How does a small helical protein grip a surface where greasy side chains lie among charged ones? That was the problem posed by a bacterial HTH hxlR-type domain-containing protein. Its site mixed phenylalanine, methionine and leucine with arginine and glutamate, so a binder had to cover the first group without stranding the second.

The target sequence: MRSTCPISQTLEILGDRWTLLIIRDLMFFGKSQYKELLSSPEKISTNILADRLKRLEQSGIIEKTSYQDNPPRYEYHLTQKGQGLRPLMREVTTWGMEHIENTEIPLDALNKETSKNEPPA

The starting design, a minibinder of 66 residues: HPPSPKEKQNLRYQIDDTLFKLEVFRRQAEAAKRKGKLTKKAARIFAESHRILTAQLNRAKARLAQ

Co-folded model of the target and the binder:
């Protein structure tokens, strides 16, 4: 490990251009399926998406469940550990809106989480 | 029966997420107003709705802390 600094260790998991966007899609945009995650506005490649999903799963931030057997297909969901990133994701978003001009979040995508079940009690 | 600590934390996350979504909406509506893409009437409706819903959610969050 490069250092014991918790910021440094967090960057080993989240510190690239794609990982927080995958978390955004799972957490706020109601996405769960690989095909949905692949269709991000930033146009993530299949190789990067597969690599980042594997890293997030190995870190215990997401888990996958089967929803189809032939061929097998999976849905990805935030774990309880992954749900703990919600305050961080909210702060990143509001900081960006405050300090970076001309940012926009598609409100229809954001509302899909409201209609989709969220982490239950 | 009263919610468990885990259930209280999940409810708090949901309230905070909804407050966050309302704040995102408010900021984007205000930017649209400044760019002339939103009428003054629509901006007032959005601002009033934001104020009311934010107050209700903050009351719910305060009750959860008790």
């Amino acid at each position: 490990m490069r250092s014991t600094c918790p910021i440094s260790q967090t960057l080993e998991i989240l510190g690239d251009r794609w990982t927080l966007l995958i978390i955004r899609d799972l957490m706020f945009f109601g996405k769960s399926q690989y095909k949905e995650l692949l269709s991000s506005p930033e146009k993530i490649s299949t190789n990067i998406l597969a690599d980042r999903l594997k890293r997030l799963e190995q870190s215990g931030i997401i888990e996958k469940t089967s929803y189809q057997d032939n061929p097998p297909r999976y849905e990805y969901h935030l774990t309880q550990k992954g749900q703990g990133l919600r305050p961080l994701m909210r702060e990143v978003t509001t900081w960006g809106m405050e300090h970076i001009e001309n940012t926009e979040i598609p409100l229809d995508a954001l509302n899909k989480e409201t209609s989709k079940n969220e982490p239950p009690a | 029966h009263p919610p468990s600590p885990k259930e209280k934390q999940n409810l708090r996350y949901q309230i905070d997420d909804t407050l966050f979504k309302l704040e995102v909406f408010r900021r984007q509506a205000e930017a649209a107003k400044r760019k002339g893409k939103l009428t003054k009437k629509a901006a007032r409706i959005f601002a009033e709705s934001h104020r009311i819903l934010t107050a209700q959610l903050n009351r719910a969050k305060a009750r959860l802390a008790q």

Every structure and binding effect here came from computation, and none from measurement.

## Asp16Glu

We begin on the binder's first helix, where Asp16 formed a salt bridge with target Arg90. Asp16Glu scored level with the starting design, which remained the current lead. Glutamate made the same bridge, so either length of acid apparently served.

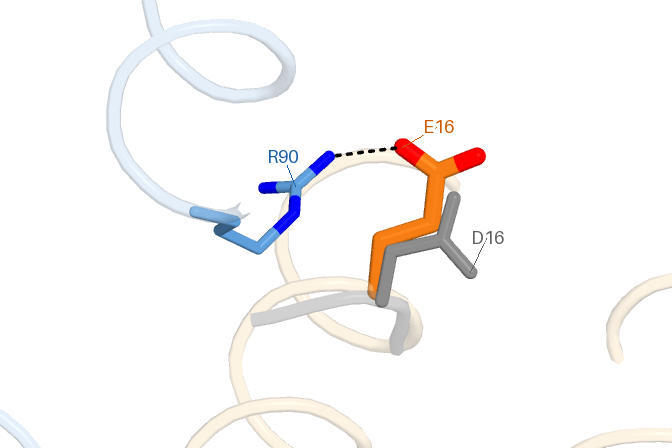
Asp16Glu beside target Arg90, with the old side chain gray, the new one orange and target residues blue. These views use one predicted model apiece and draw its polar contacts as dashes; some don't hold up in repeat predictions, and the text doesn't count them.

## Asp16Glu/Leu19Arg

This mutant repeated that substitution and added arginine at Leu19, which had no stable partner on the target. The pair was expected neither to help nor to hurt. Glu16 bridged to target Arg90, Arg19 found no partner, and gains and losses elsewhere may have cancelled.

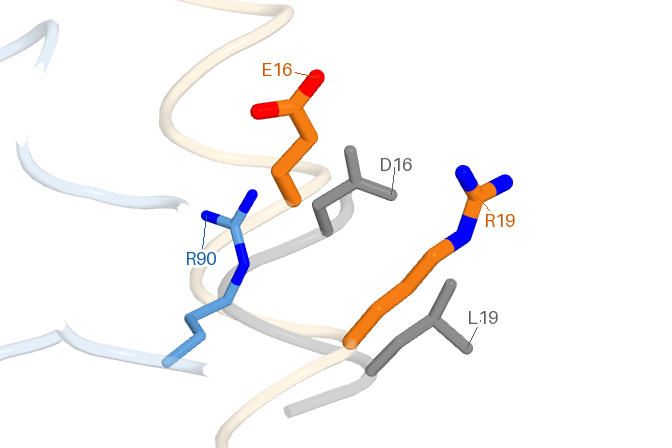
Asp16Glu/Leu19Arg with target Arg90.

## Phe25Leu

Farther along the first helix, Phe25 rested against target Leu107. Phe25Leu scored far above the starting design and became the current lead.

Leucine reached both Leu107 and Leu110 of the target, and the binder shifted. Its Asp17 picked up target Phe28 and Thr114, while Asp16 and Asp17 lost their bridges to target Arg90. A smaller, branched side chain probably nested against the two leucines better than a flat ring.

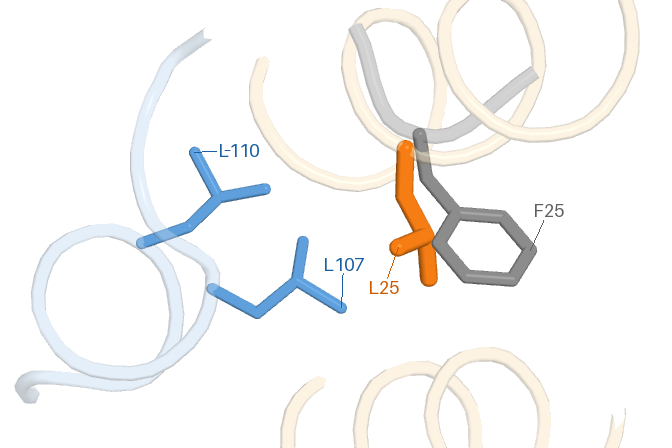
Phe25Leu with target Leu107 and Leu110.

## Ala31Lys/Ala32Val

With Leu25 carried forward, two first-helix alanines, neither in regular contact with the target, became lysine and valine. The mutant scored about even with the current lead and was set aside. Lys31 hydrogen-bonded to target Thr103, including its backbone, but such bonds may merely have replaced bonds to water. Val32 stayed unengaged.

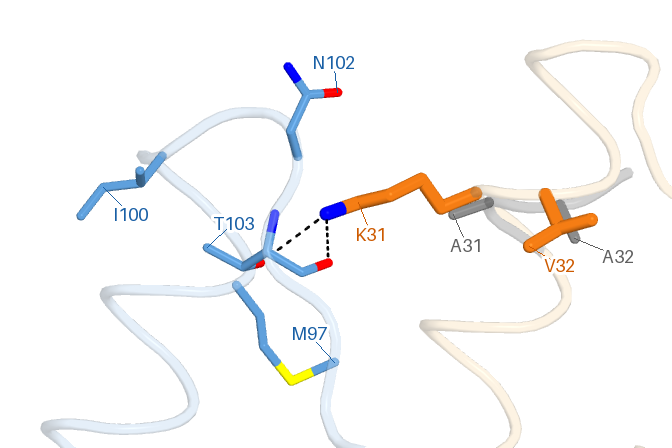
Ala31Lys/Ala32Val with target Met97, Ile100, Asn102 and Thr103.

## Asp17Trp

Binder Asp17 touched target Phe28, formed a salt bridge with Arg86 and hydrogen-bonded to Thr114. Tryptophan in its place was expected to hurt. The ring kept those neighbors and added target Met27 and Arg90, but lost both polar interactions. Wider packing apparently could not repay that loss.

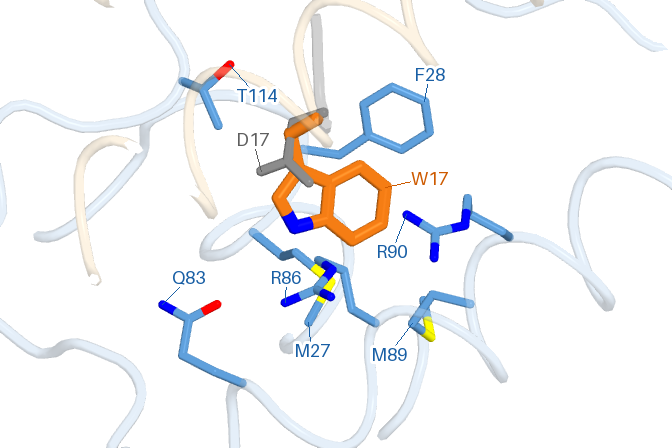
Asp17Trp with target Met27, Phe28, Arg86, Arg90 and Thr114.

## Asp16Glu/Leu19Arg with Leu25

The earlier pair returned in the shifted complex, where binder Asp16 only grazed target Arg90 and Leu19 still lacked a partner. It scored on a par with the current lead, which stood. Glu16 restored the bridge to Arg90 while Arg19 remained free, suggesting that this bridge was worth little.

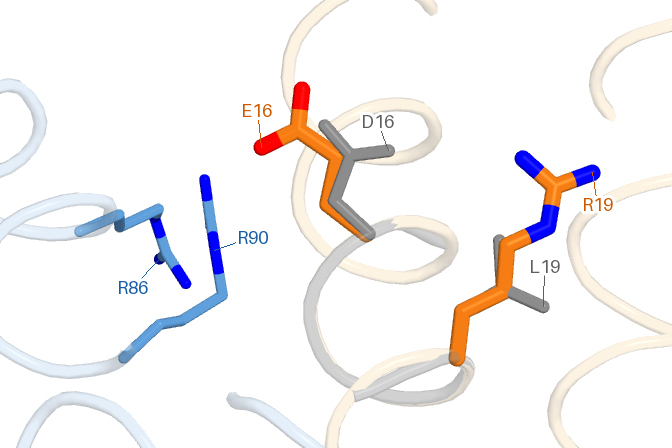
Asp16Glu/Leu19Arg beside target Arg90.

## Asn10His

Early in the first helix, Asn10 hydrogen-bonded to target Glu118. Histidine made no appreciable difference to the prediction and was not kept. It lay against target Ser115 and Lys116 instead, plausibly trading one modest interaction for another.

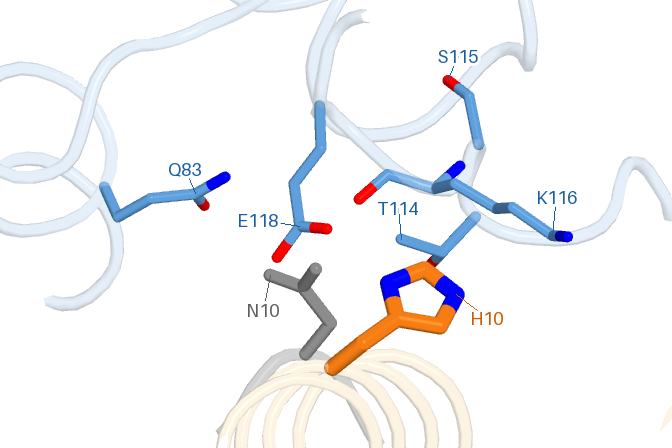
Asn10His with target Ser115, Lys116 and Glu118.

## Leu19Arg

Next, binder Leu19, with no lasting hold on the target, was changed to arginine alone. This mutant roughly tied with the current lead and did not replace it. Arginine engaged nothing either, which probably explained the tolerance, although binder Asp17 lost its hydrogen bond to target Thr114.

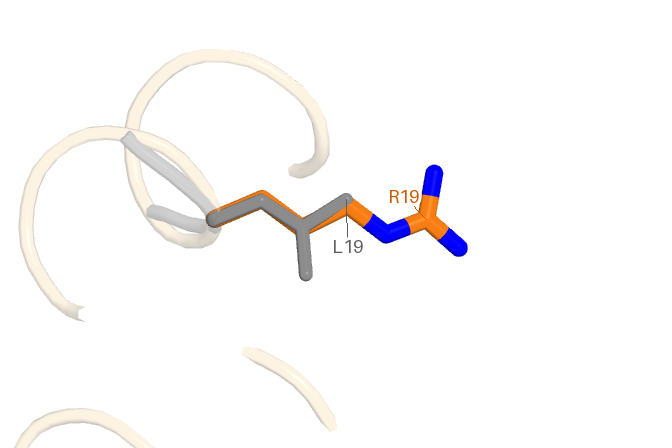
Leu19Arg, with no target residue near enough to draw.

## Phe46Tyr

Over on the second helix, Phe46 leaned on target Leu107. Adding a hydroxyl to make tyrosine was expected to be neutral, and phenylalanine stayed. Binder Asp17 let go of target Thr114, but Tyr46 still met Leu107, so either ring seemed adequate.

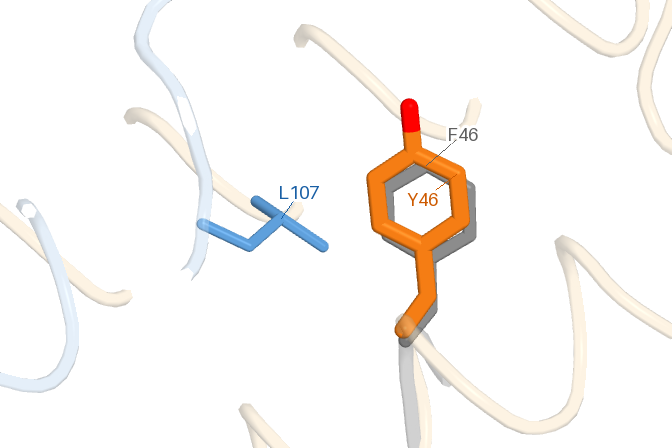
Phe46Tyr with target Leu107.

## Phe20Leu/Ile52Leu

Here each helix received a leucine. Binder Phe20 had sat against target Phe28, Arg90 and Thr93, and binder Ile52 against target Asn111. The mutant scored below the current lead. Leu20 no longer reached Thr93, whereas Leu52 retained Asn111. That cast suspicion on losing the ring, though neither substitution was tested alone.

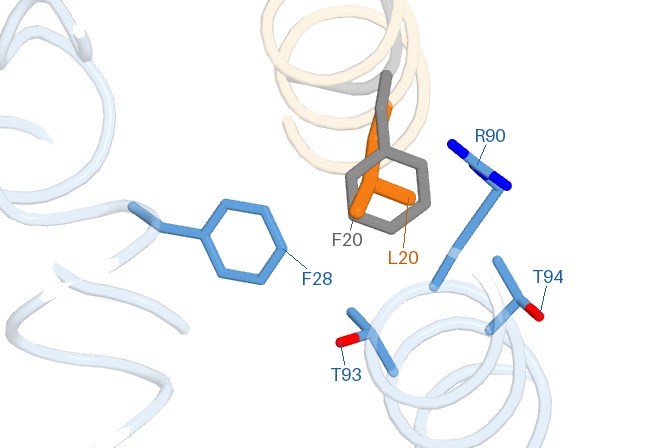
Phe20Leu with target Phe28, Arg90, Thr93 and Thr94.

## Leu25Tyr

Back at binder position 25, leucine contacted target Leu107 and Leu110. Tyrosine was expected to hurt badly. It touched Leu110 and hydrogen-bonded to that residue's backbone, but left Leu107. Taken with phenylalanine, the result suggested that aromatic rings fitted this spot poorly.

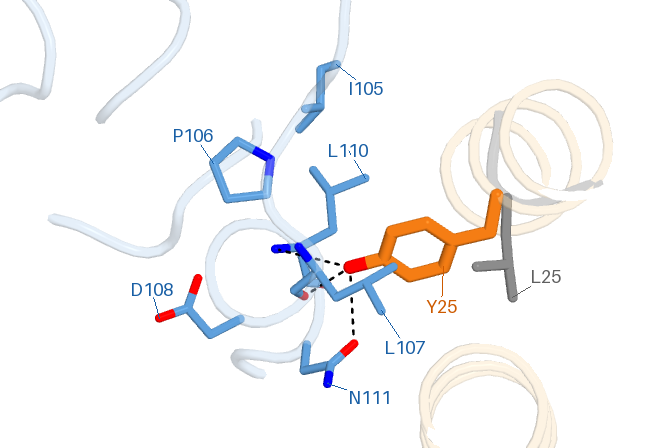
Leu25Tyr with target Ile105, Leu107, Leu110 and Asn111.

## Phe20Asp/Lys35Tyr

Aspartate now replaced binder Phe20, the neighbor of target Phe28, Arg90 and Thr93, while tyrosine replaced binder Lys35, which hydrogen-bonded to target Asn102. Together they scored far below the current lead.

The binder docked differently, with Asp20 bridging to target Arg90 and Tyr35 meeting target Glu101 and the backbone of Glu98. Putting a charge where a ring had packed was the likelier cause, but Tyr35 may have contributed.

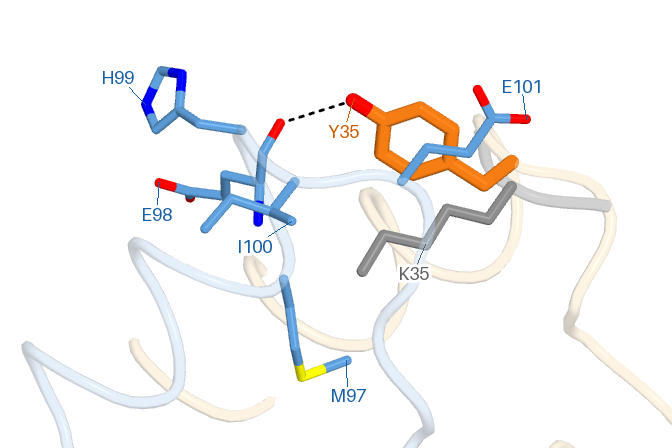
Lys35Tyr with target Glu98 and Glu101, the old binder overlaid on the new pose.

## Lys6Tyr/Gln56Arg

Binder Lys6 formed a salt bridge with target Glu118, and Gln56, on the second helix, touched target Glu113 and hydrogen-bonded to the Asn111 backbone. Lys6Tyr/Gln56Arg was expected to hurt.

Both new residues added hydrogen bonds to the target backbone. However, the Glu118 bridge vanished, as did one between binder Arg59 and target Glu113, and binder Ile52 left Asn111. Those losses probably outweighed the gains, though the blame could not be divided.

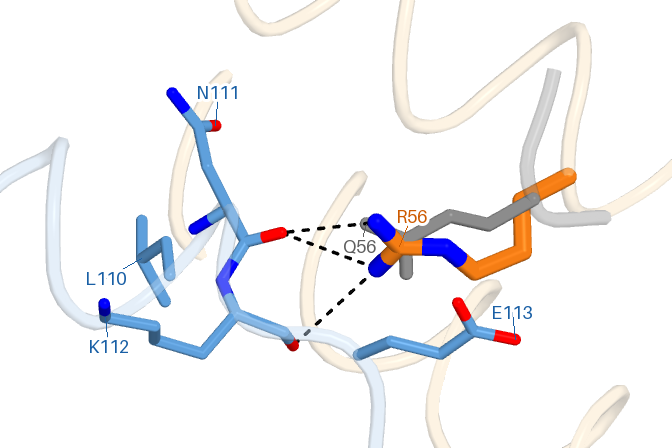
Gln56Arg with target Asn111, Lys112 and Glu113.

## Gln14Arg/Ile45Ala

On the first helix, Gln14 hydrogen-bonded to the backbone of target Ser115, and on the second, Ile45 just brushed target Leu107. Gln14Arg/Ile45Ala scored above the current lead and took its place, so both substitutions went forward with Leu25.

Arg14 lay against Ser115 and formed a salt bridge with target Glu113. Ala45 remained marginal, and binder Leu25 lost touch with Leu107. The new charge pair was the natural explanation, but no mutant separated the two changes.

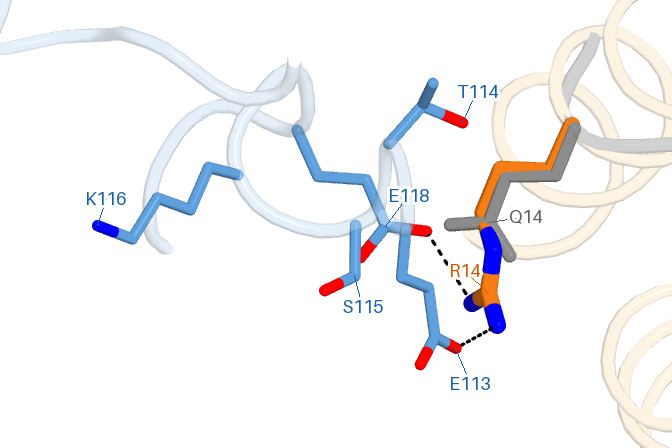
Gln14Arg with target Glu113 and Ser115.

## Ser49Gln/Ile52Thr

Two second-helix residues shared target Asn111, Ser49 through a hydrogen bond and Ile52 through packing. With glutamine and threonine in their places, the design scored far below the current lead. Gln49 still bonded to Asn111 and also pressed against it, but Thr52 scarcely reached it, and binder Lys21 lost its bond to the backbone of target Leu110. Extra length at 49, less nonpolar surface at 52, or both may have disturbed the fit.

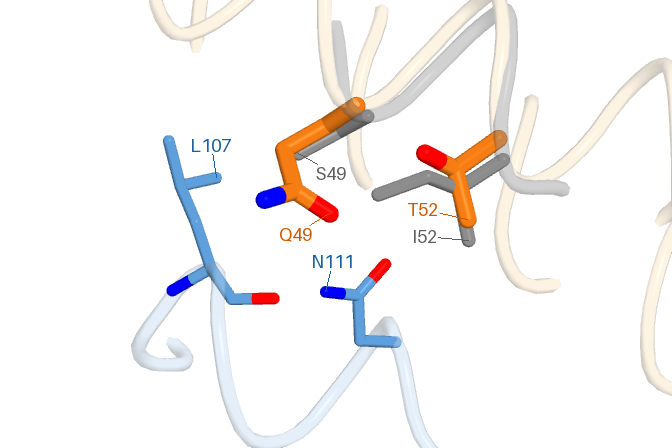
Ser49Gln/Ile52Thr with target Leu107 and Asn111.

## Tyr13Leu/Phe20Gln

Binder Tyr13 hydrogen-bonded to target Gln80 and lay along Gln83 and Arg86, while binder Phe20 covered target Phe28, Arg90, Thr93 and Thr94. Changing them to leucine and glutamine was expected to hurt severely. The mutant could not be placed reliably, so its contacts were unknown. Removing both rings plausibly took away much of the grip on that target helix.

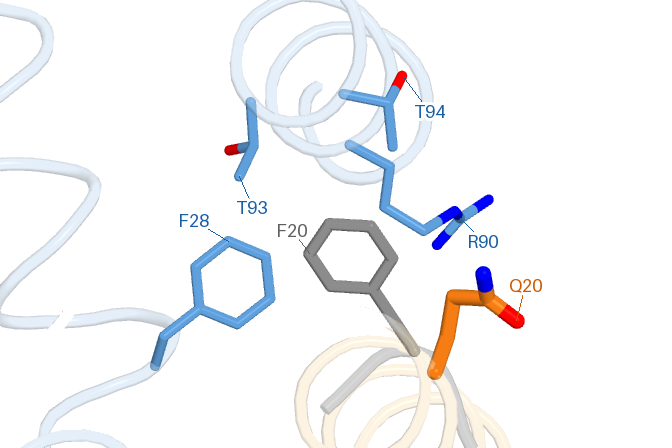
Phe20Gln with target Phe28, Arg90, Thr93 and Thr94, the mutant overlaid on the earlier design's pose.

## Leu11Val

Leu11, on the first helix, made no persistent contact with the target. Shortened to valine, it gave a mutant that scored far below the current lead, with no trustworthy docking arrangement. Interface contacts did not explain this. Valine suits helices less well than leucine, so the binder's own fold may have suffered.

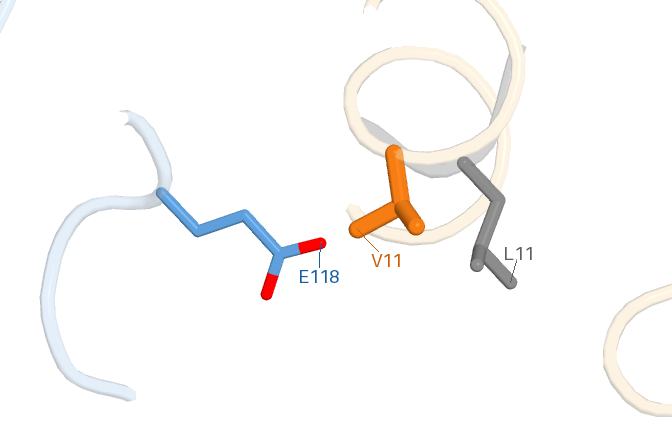
Leu11Val with target Glu118, the mutant overlaid on the earlier design's pose.

## Ala45Trp/Ile52Thr

Binder Ala45 hardly reached target Leu107, while binder Ile52 rested on target Asn111. Ala45Trp/Ile52Thr scored below the current lead. Tryptophan still only skimmed Leu107 and threonine kept Asn111, leaving no clear cause in the contacts. Every mutant that replaced Ile52 lost ground, hinting that it mattered, but each carried a second substitution.

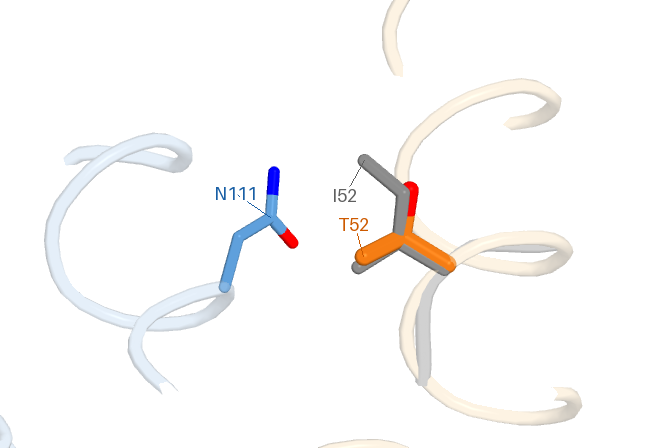
Ile52Thr with target Asn111.

## What the target asked of a binder

The best design overall was Gln14Arg/Phe25Leu/Ile45Ala, which scored far above the start and had a confidently predicted interface.

Its sequence: HPPSPKEKQNLRYRIDDTLFKLEVLRRQAEAAKRKGKLTKKAARAFAESHRILTAQLNRAKARLAQ

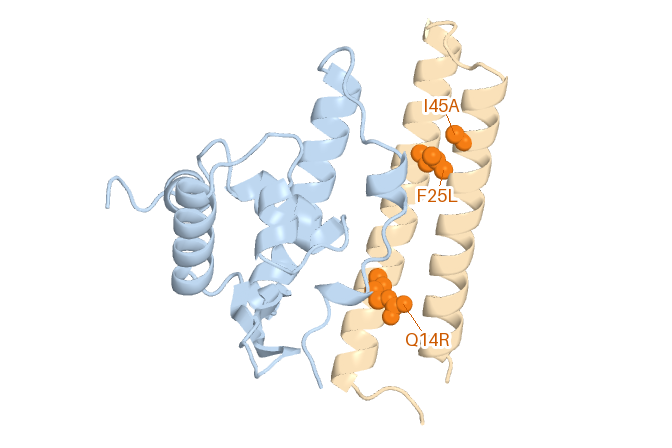
The whole final complex, target pale blue and binder pale orange, with the Gln14Arg/Phe25Leu/Ile45Ala side chains as orange spheres.

So what did the predictions favor? Most clearly, they favored a compact aliphatic side chain at binder position 25, against target Leu110. They also appeared to favor rings at 13 and 20, along the target helix bearing Arg86 and Arg90, though that evidence came from paired substitutions. Binder Val24, Phe46 and Leu53 completed the nonpolar cover over target Met97, Leu107 and Leu110.

Around that core, the predictions favored matched polar partners: binder Asp17 for target Arg86, and probably binder Arg14 and Arg59 for target Glu113. Binder Lys21 and Gln28 bonded to the target backbone, while the small Ser49 and nonpolar Ile52 held target Asn111. The changes tried at binder positions 10, 16, 19, 31, 32 and 46 mattered little.

The choices to avoid, by these predictions, were a ring at 25, tryptophan at 17 and, less certainly, giving up Lys6, Phe20 or Ile52. Valine at 11 belonged with them, a reminder that a residue could matter to predicted binding without any steady hold on the target.